The target is the C-terminal domain of a bacterial bifunctional deaminase-reductase from an Actinomycetota bacterium. The binder is a nanobody of 114 residues. The structures and binding predictions in this document are all computed, not measured at the bench, so whether any of these designs really binds is unknown. Each chain is numbered sequentially from its first residue, not by an antibody scheme.

Target sequence: MSSADRGPQSARVIANMVISPNGATILGESSMPLSSPADRRRFHEIRSLARAIAIGGSTFRSEPYTDLPVPVYVASRKLPQQPGVNIYDESPSTLVERALREVGSPVLVEGGVEFVKPLLEKEIINRFFLTRSAIQGDAGFVEIDRCLTNYICVTSEIVDEDRFEIWEPREQI

Starting nanobody sequence: QVQLQESGGGLVQAGGSLRLSCAASGSISSNSVAGWYRQAPGKQREFVAISYREYTAYAGSVKGRFTISRDNAKNTVYLQMNSLEPEDTAVYYCNVFDIDAAYWGQGTQVTVSA

Computed backbone of the complex, before any changes:
Amino acid sequence: MSSADRGPQSARVIANMVISPNGATILGESSMPLSSPADRRRFHEIRSLARAIAIGGSTFRSEPYTDLPVPVYVASRKLPQQPGVNIYDESPSTLVERALREVGSPVLVEGGVEFVKPLLEKEIINRFFLTRSAIQGDAGFVEIDRCLTNYICVTSEIVDEDRFEIWEPREQI
Amino acid sequence: QVQLQESGGGLVQAGGSLRLSCAASGSISSNSVAGWYRQAPGKQREFVAISYREYTAYAGSVKGRFTISRDNAKNTVYLQMNSLEPEDTAVYYCNVFDIDAAYWGQGTQVTVSA
């Protein structure tokens, strides 16, 4: 089995992030305009593997997460309960563990930055899909390489000026 | 099913200008990302410009010379290209996508002579 076939289904927690050359993860209140057409295809392929999606409240408010074929879990202190969405005032790690327990693996983490960072720090994310975009953003800045110090890049590929990377915890390799 | 058709390409001397148009056969959401990409012979396709709501972004090589704009009433995306250089020679592709779907045009040739 190739390294590409060691896919997210062997991992409990996967994550997906697009980052600009300037460290931004947002342009115009959304991550969507940072994606290339190639990255959008990759994004949908990654989503198709998930049993559940976990996100922060800011991402839920700025991105369309209704009508997805899997349960969505949202970490928020401010959002009211809504039909079809599982909203909890919980830490990112607690929310992900809840999703794993209630629905199963893999759980896909889609951001934002403040939701993802503690999960990387605690090595809860077993496979991190990172797209380094050619498009400059304007918000949601992160020093992603600092967040990945306990991770190793296991694949790297350039497609249409984007760099598609997969990172895994160093000790799992 | 939205179809995209680029037009406005052609032969122009260096320093000249062209305006590319990308007409959609159906309605384009204002929340979609519209963009221009280009591919020169023997090279990978590269990002040129995108438009998303009131936001735009450009490749460094074209910033200040190219301007993307949209006319949502006409379902059309434009690329104004000024101060053209021979290295701008490429096939230019329009792309539009949202959360659900992505569409490409067939491309329009731009050739900049010295």

In the starting model, the nanobody sits on a patch formed by target helices and the loops beside them. From CDR1, V33 touches the target's M32 and P33. From CDR2, I50 meets P33 and I135, Y52 lies against S30, M32 and P33, and Y55 covers L27 and G28. From CDR3, N95 rests on P37, F97 reaches M32, S35 and R40, and the backbone of I99 hydrogen-bonds to R40 and H44. The nanobody's framework helps too: Y37 and W104 meet P37, F47 touches I135 and makes a backbone hydrogen bond to E161, and R45 forms a salt bridge with D160. E46 lies close to the target's E161, which carries the same negative charge.

Each round below tries one or more substitutions on the working design, meaning the best design so far. Try to guess each outcome before reading on.

## Round 1: position 52

What happens if the tyrosine in the middle of CDR2 becomes methionine, Y52M? In the working design, Y52 lies against the target's S30, M32 and P33. The variant is much less likely to bind, by the model, and the working design stays as it was. No reliable placement emerges for M52, so there are no new contacts to read. A likely reason is that methionine is greasy but has neither the aromatic ring nor the hydroxyl of tyrosine.

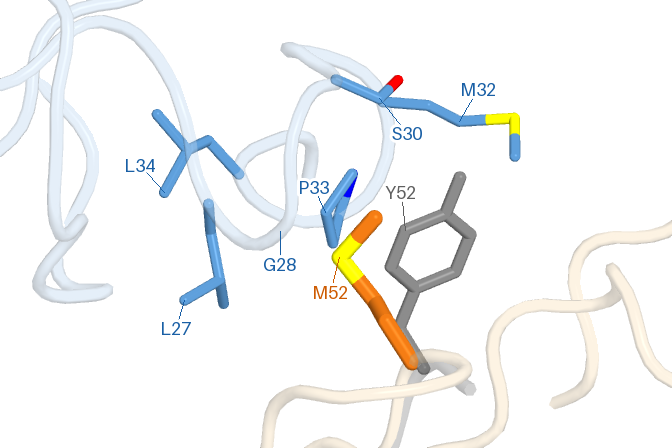
Y52M near the target's M32, P33 and S30, laid onto the earlier design's pose, with the old side chain gray, the new one orange and the target's residues blue. Here and below, any dashes link polar atoms that lie close in one sampled model; a bond that most other predictions lack is treated as absent in the text.

## Round 2: positions 33 and 55

Can two side chains be cut back to alanine together, V33A and Y55A? V33 touches the target's M32 and P33, and Y55 covers L27 and G28. The pair is predicted to be neutral, so neither substitution is carried forward. A33 still reaches M32 and P33, while A55 keeps only L27. Nearby, the nanobody's R53 gains a hydrogen bond to the backbone of G28 and a salt bridge with E29, but I50 loses I135, N95 loses P37 and F97 loses S35. Gains and losses seem roughly to cancel.

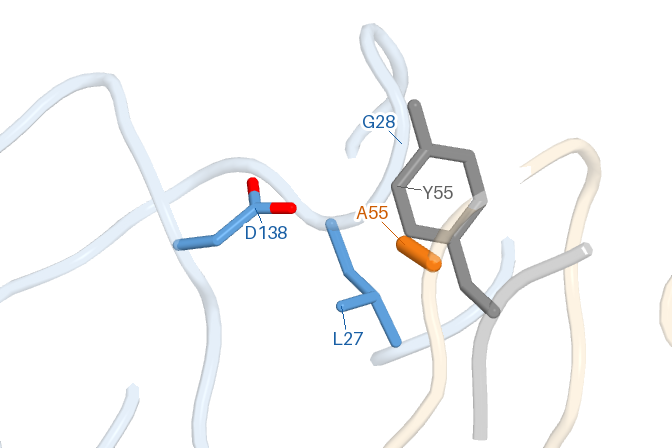
Y55A beside the target's L27, G28 and D138.

## Round 3: positions 50, 52, 97 and 99

What do four substitutions do at once: I50L, Y52N, F97Q and I99S? I50 touches the target's P33 and I135, Y52 meets S30, M32 and P33, F97 reaches M32, S35 and R40, and I99 hydrogen-bonds to R40 and H44 through its backbone. The set is predicted to weaken binding greatly, and it is dropped. The model gives no trustworthy position for any of the four new residues. Swapping two aromatic side chains for polar ones probably costs greasy contact, though the round cannot say which change matters most.

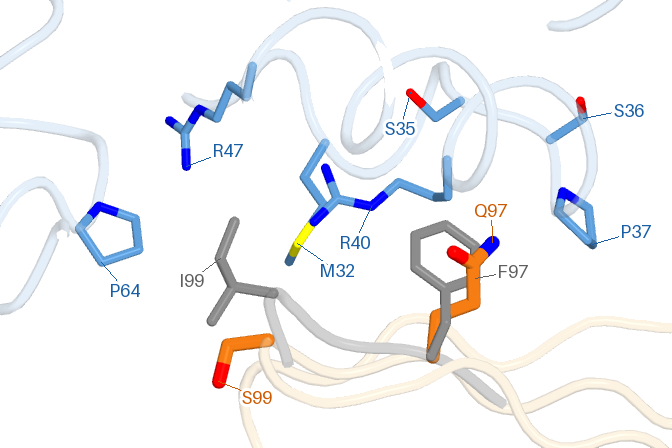
F97Q and I99S near the target's M32, S35, P37 and R40, laid onto the earlier design's pose.

## Round 4: positions 31, 52, 55 and 99

Does a different foursome, N31Y, Y52M, Y55L and I99Q, fare differently? N31 only grazes the target's M32. The other three old residues hold the contacts already described, with Y52 on S30, M32 and P33, Y55 on L27 and G28, and I99 bonded to R40 and H44. The combination is expected to be a far weaker binder, and the working design is kept. Again the new side chains have no dependable pose. Y52M had a similarly large effect alone, so it may account for much of this result; the other three cannot be judged here.

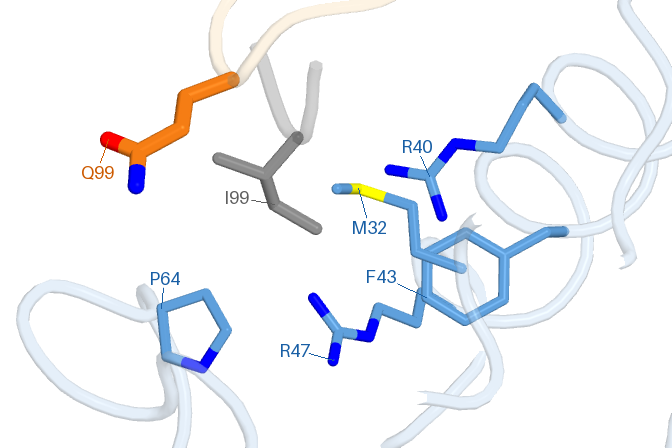
I99Q near the target's M32, R40 and F43, laid onto the earlier design's pose.

## Round 5: position 99

Can CDR3 take a long, positively charged side chain in I99R? I99 is tied to the target's R40 and H44 by backbone hydrogen bonds. The substitution is predicted to be neutral and is not adopted. R99 makes only slight contact with M32 and R40, and the nanobody's R45 loses its salt bridge with D160. These losses look unfavorable, so the contacts do not explain why the prediction holds level.

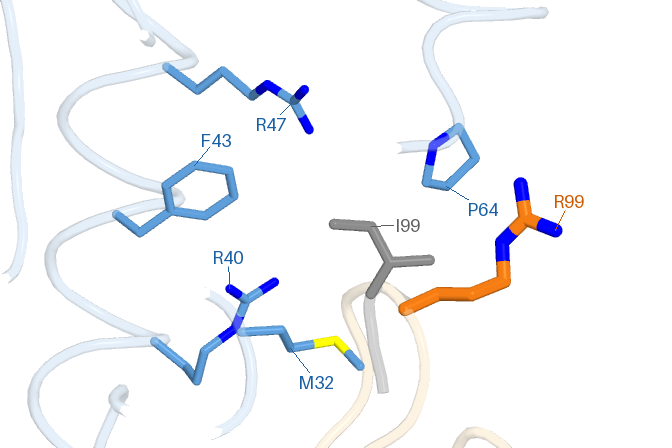
I99R near the target's M32, R40 and F43.

## Round 6: positions 32 and 55

What if Y55A returns with a new partner, S32D? S32 has no lasting contact with the target, while Y55 covers L27 and G28. This pair is predicted to be beneficial, and both substitutions join the working design. D32 still has no lasting contact, and A55 keeps L27. Around them, the nanobody's I50 gains L27, Y52 gains G28, and R53 gains a hydrogen bond to the backbone of G28, though N95 loses P37. The smaller alanine may let its neighbors sit closer, but the round does not separate the two substitutions.

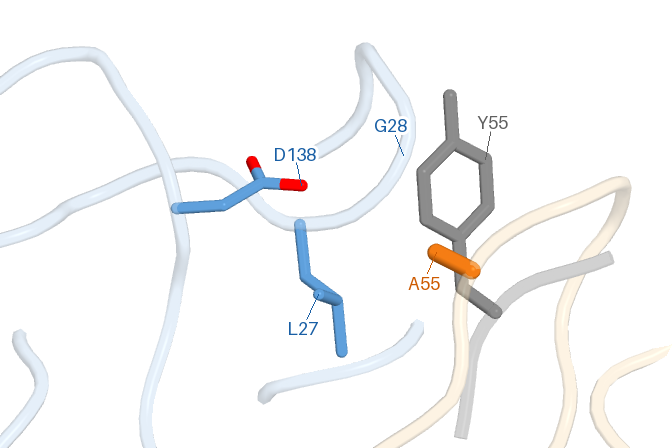
Y55A beside the target's L27, G28 and D138.

## Round 7: positions 50 and 52

How does CDR2 respond to I50L with Y52K? I50 now touches the target's L27, P33 and I135, and Y52 touches G28, S30, M32 and P33. The modelled interaction gets much weaker, and neither substitution is kept. Neither new residue settles into a believable position. Lysine brings a charge and no ring to a mostly greasy spot, which probably hurts, although the part played by I50L stays unknown.

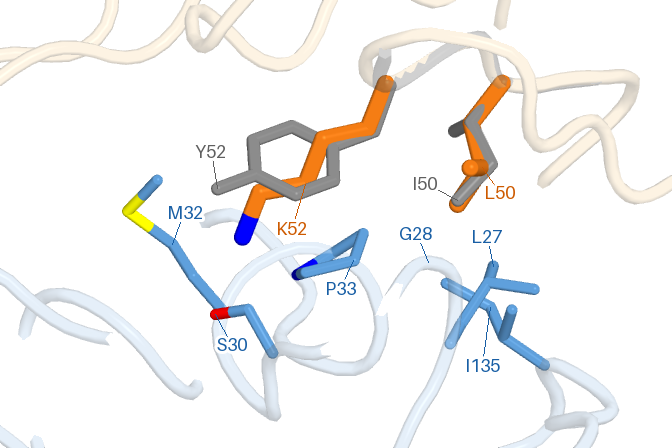
Y52K and I50L near the target's L27, M32, P33 and I135, laid onto the earlier design's pose.

## Round 8: position 52

Would another ring do, as in Y52H? The tyrosine touches the target's G28, S30, M32 and P33. Histidine is predicted to be strongly deleterious here, so Y52 stays. No clear pose is found for H52. Its ring is smaller and more polar than tyrosine's, which suggests that a ring alone is not enough.

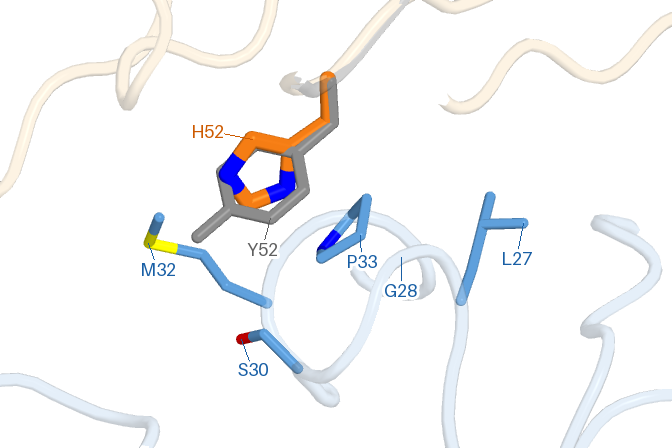
Y52H near the target's G28, S30, M32 and P33, laid onto the earlier design's pose.

## Round 9: position 33

Does a slightly larger greasy side chain help in V33I? V33 touches the target's M32 and P33. The variant is expected to be a weaker binder, and the valine remains. I33 touches the same two residues, so the contact list does not explain the drop; the added bulk may fit poorly.

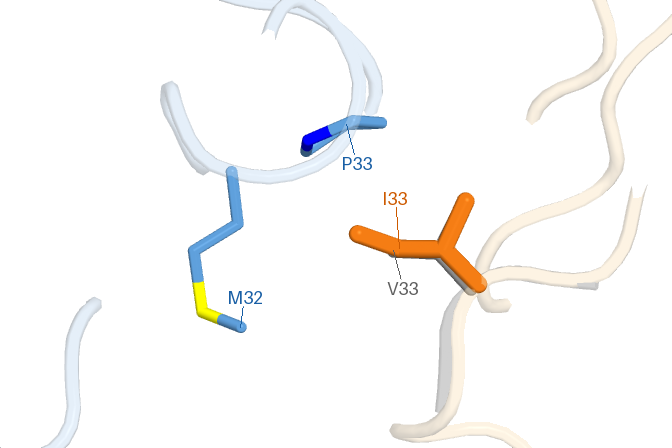
V33I beside the target's M32 and P33.

## Round 10: positions 52 and 53

What if two neighboring CDR2 residues both become histidine, Y52H and R53H? Y52 touches the target's G28, S30, M32 and P33, while the R53 side chain hydrogen-bonds to the backbone of G28. The double variant is far less likely to bind, by the model, and is set aside. Neither histidine can be placed with confidence. Y52H alone gave a similarly large loss, so this round says little about R53H.

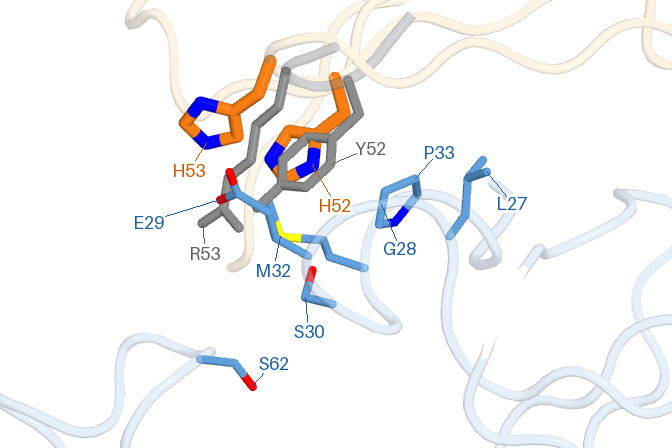
Y52H and R53H near the target's G28, E29, M32 and P33.

## Round 11: positions 33 and 97

Can the site hold two tryptophans, V33W and F97W? V33 touches the target's M32 and P33, and F97 touches M32 and R40. Together they are predicted to weaken binding greatly, and the working design does not change. The model finds no convincing pose for either. Both old residues share M32, so two much larger side chains may crowd that spot, but their effects are not separated.

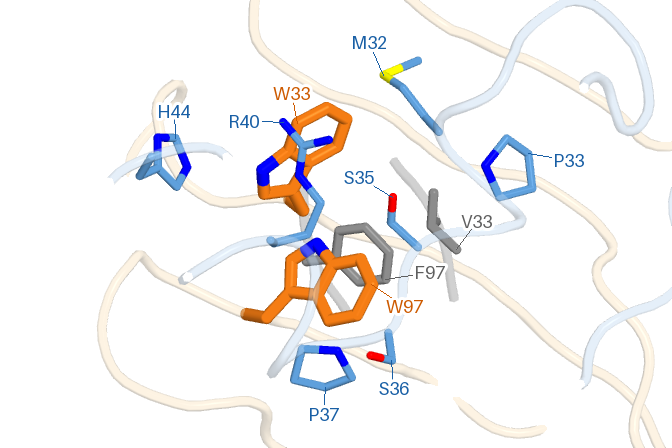
F97W and V33W near the target's M32, P33 and R40.

## Round 12: position 102

What does a negative charge do late in CDR3, in A102D? A102 has no lasting contact with the target. The substitution is predicted to strengthen binding by a large margin, and it joins the working design. D102 forms a salt bridge with the target's R40, while the nanobody's I50 loses its touch on L27. Opposite charges attract, which probably explains the gain, and since this is the only change, the predicted improvement belongs to it.

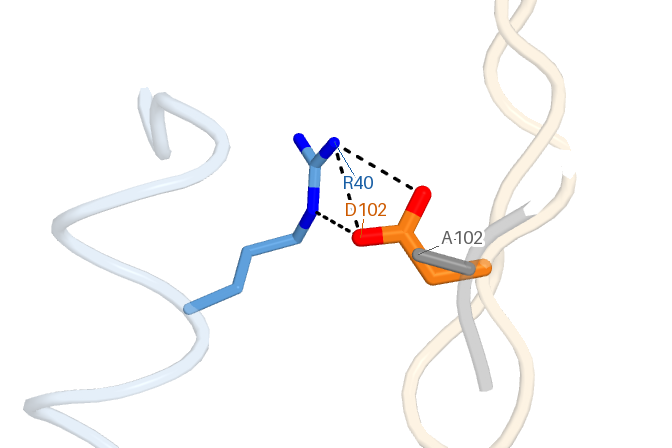
A102D facing the target's R40.

## Round 13: position 57

Is there use for a small polar group at the end of CDR2, in A57S? A57 only brushes the target's L27, I135 and Q136. The substitution is predicted to be neutral, and the working design keeps A57. The S57 side chain does hydrogen-bond to the backbone of Q136, but one such bond may add little by itself.

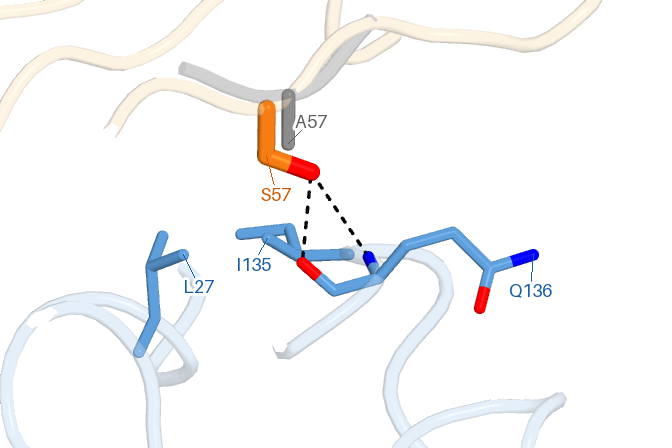
A57S beside the target's L27, I135 and Q136.

## Round 14: positions 33, 53, 57 and 98

What if A57S comes with three others, V33A, R53K and D98N? V33 touches the target's M32 and P33. R53 hydrogen-bonds to the backbone of G28 and forms a salt bridge with E29. A57 and D98 make only light contact, D98 with M32. The modelled interaction gets stronger, and all four substitutions are carried forward. S57 touches L27 and hydrogen-bonds to the backbone of Q136, and the nanobody's F97 gains P33. Against that, A33 and K53 keep only faint contact, I50 loses I135, and N98 is little changed. The contacts do not show which substitution brings the gain.

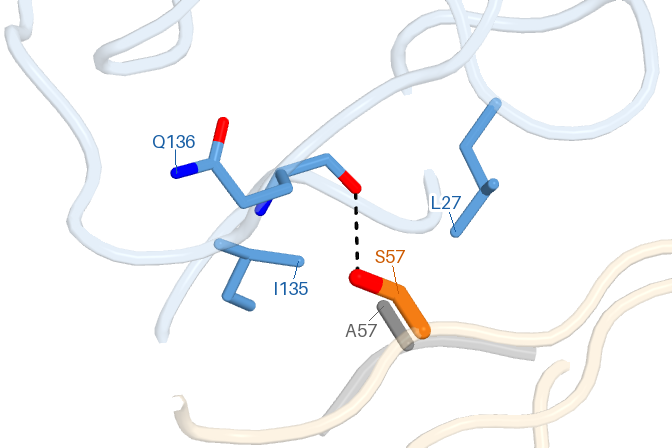
A57S beside the target's L27, I135 and Q136.

## Round 15: position 99

How does CDR3 take an aromatic, polar side chain in I99H? I99 touches the target's F43 and makes a backbone hydrogen bond to H44. The change is predicted to be neutral and is not carried forward. H99 keeps the backbone bond, trades F43 for M32 and P64, and adds a hydrogen bond to E63. The new contacts seem to make up for the lost one, and no more.

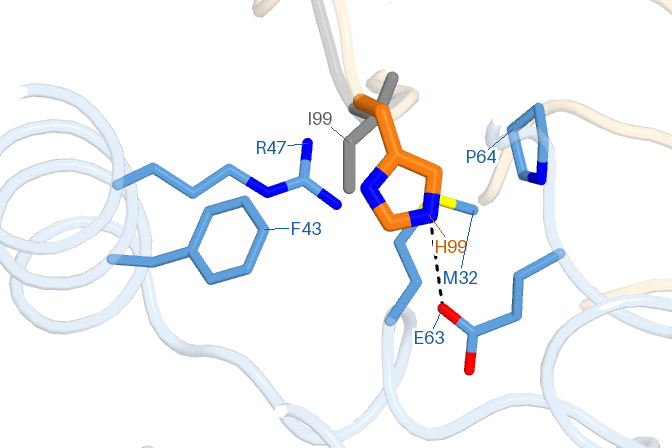
I99H near the target's M32, F43, E63 and P64.

## Round 16: positions 33 and 52

What follows from a large charged residue beside a missing side chain, A33R with Y52G? A33 lightly touches the target's M32 and P33, and Y52 covers G28, S30, M32 and P33. The pair is expected to be a far weaker binder, and it is rejected. Neither residue gets a steady pose. Glycine has no side chain to replace tyrosine's contacts, which probably matters, though A33R may add to the harm.

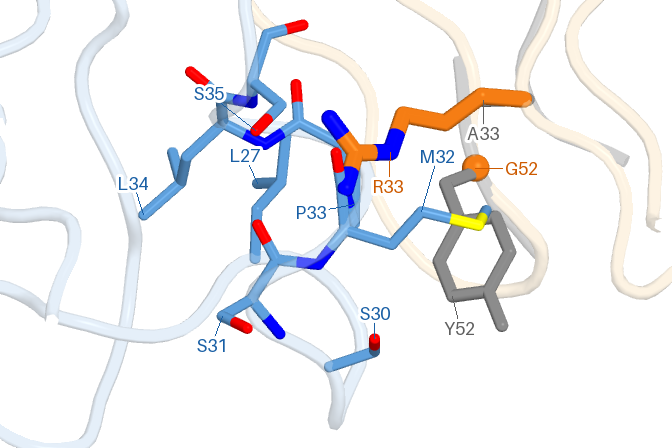
A33R and Y52G near the target's S30, M32 and P33, laid onto the earlier design's pose.

## Round 17: positions 57 and 102

Can valine replace two polar residues, S57V and D102V? S57 touches the target's L27 and hydrogen-bonds to the backbone of Q136, while D102 holds a salt bridge with R40. The pair is predicted to be strongly deleterious, and both polar residues stay. The model offers no firm pose for either valine. Valine's side chain can form neither a salt bridge nor a hydrogen bond, which fits the loss without dividing it between the two.

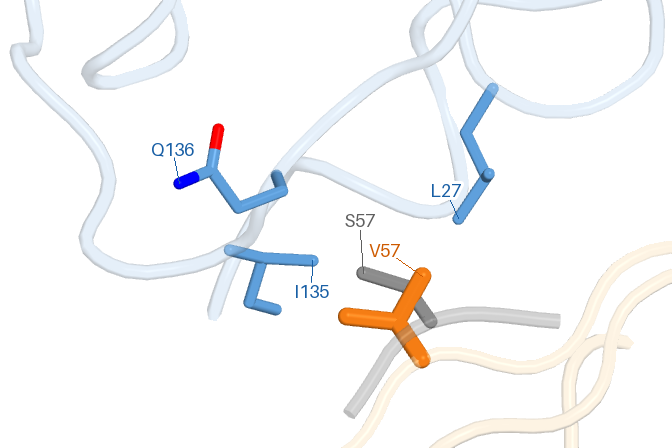
S57V beside the target's L27, I135 and Q136.

## Round 18: positions 99 and 102

What if I99Q is joined by D102L? I99 touches the target's F43 and hydrogen-bonds to H44 through its backbone, and D102 pairs with R40. The variant is less likely to bind, by the model, and the working design stands. Q99 touches M32 and P64 and hydrogen-bonds to R40, while L102 moves to P37. The nanobody's N95 loses its hydrogen bond to R40. Leucine has no charge to offer R40, a likely part of the cost.

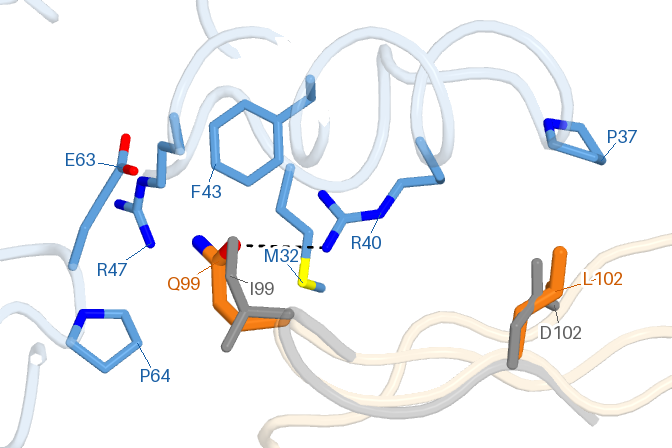
I99Q and D102L near the target's M32, P37, R40 and F43.

## The final design and what this target wants

The best design overall is the one from round 14. It differs from the start by S32D, V33A, R53K, Y55A, A57S, D98N and A102D, and it is predicted to be a far stronger binder.

Final nanobody sequence: QVQLQESGGGLVQAGGSLRLSCAASGSISSNDAAGWYRQAPGKQREFVAISYKEATSYAGSVKGRFTISRDNAKNTVYLQMNSLEPEDTAVYYCNVFNIDADYWGQGTQVTVSA

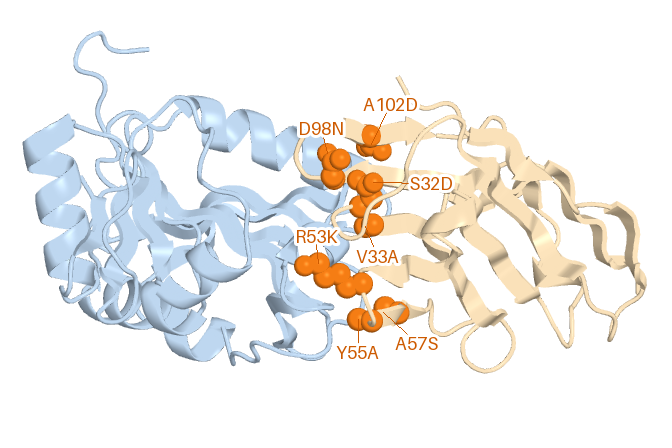
The whole final complex, with the target in pale blue, the nanobody in pale orange and the side chains that differ from the start as orange spheres.

The predictions favor a nanobody that combines a greasy, aromatic center with a negative charge aimed at the target's R40. Y52 is the clearest anchor, set against G28, S30, M32 and P33. Methionine and histidine each cost a great deal there alone, and asparagine, lysine and glycine appear only in combinations that also fare far worse. At position 102, aspartate is favored for its salt bridge with R40; the uncharged valine and leucine both come in weaker combinations.

Position 33 seems to want something small. Alanine is accepted in two combinations, isoleucine alone is weaker, and tryptophan and arginine occur only in much weaker pairs. Alanine at position 55 also looks acceptable, and serine at 57 is neutral alone but part of a beneficial set. Position 99 is more forgiving: arginine and histidine are each neutral there, while serine and glutamine were tried only in weaker combinations.

F97 touches M32, P33 and R40, and I50 touches P33. Both seem worth keeping, though replacements were only tried alongside other changes. Y37 and W104 against P37, and F47 against I135, complete the greasy contacts, but none of these three was tested. What the predictions advise against most firmly is giving up the tyrosine at 52; next come adding bulk at 33 and removing the charge at 102.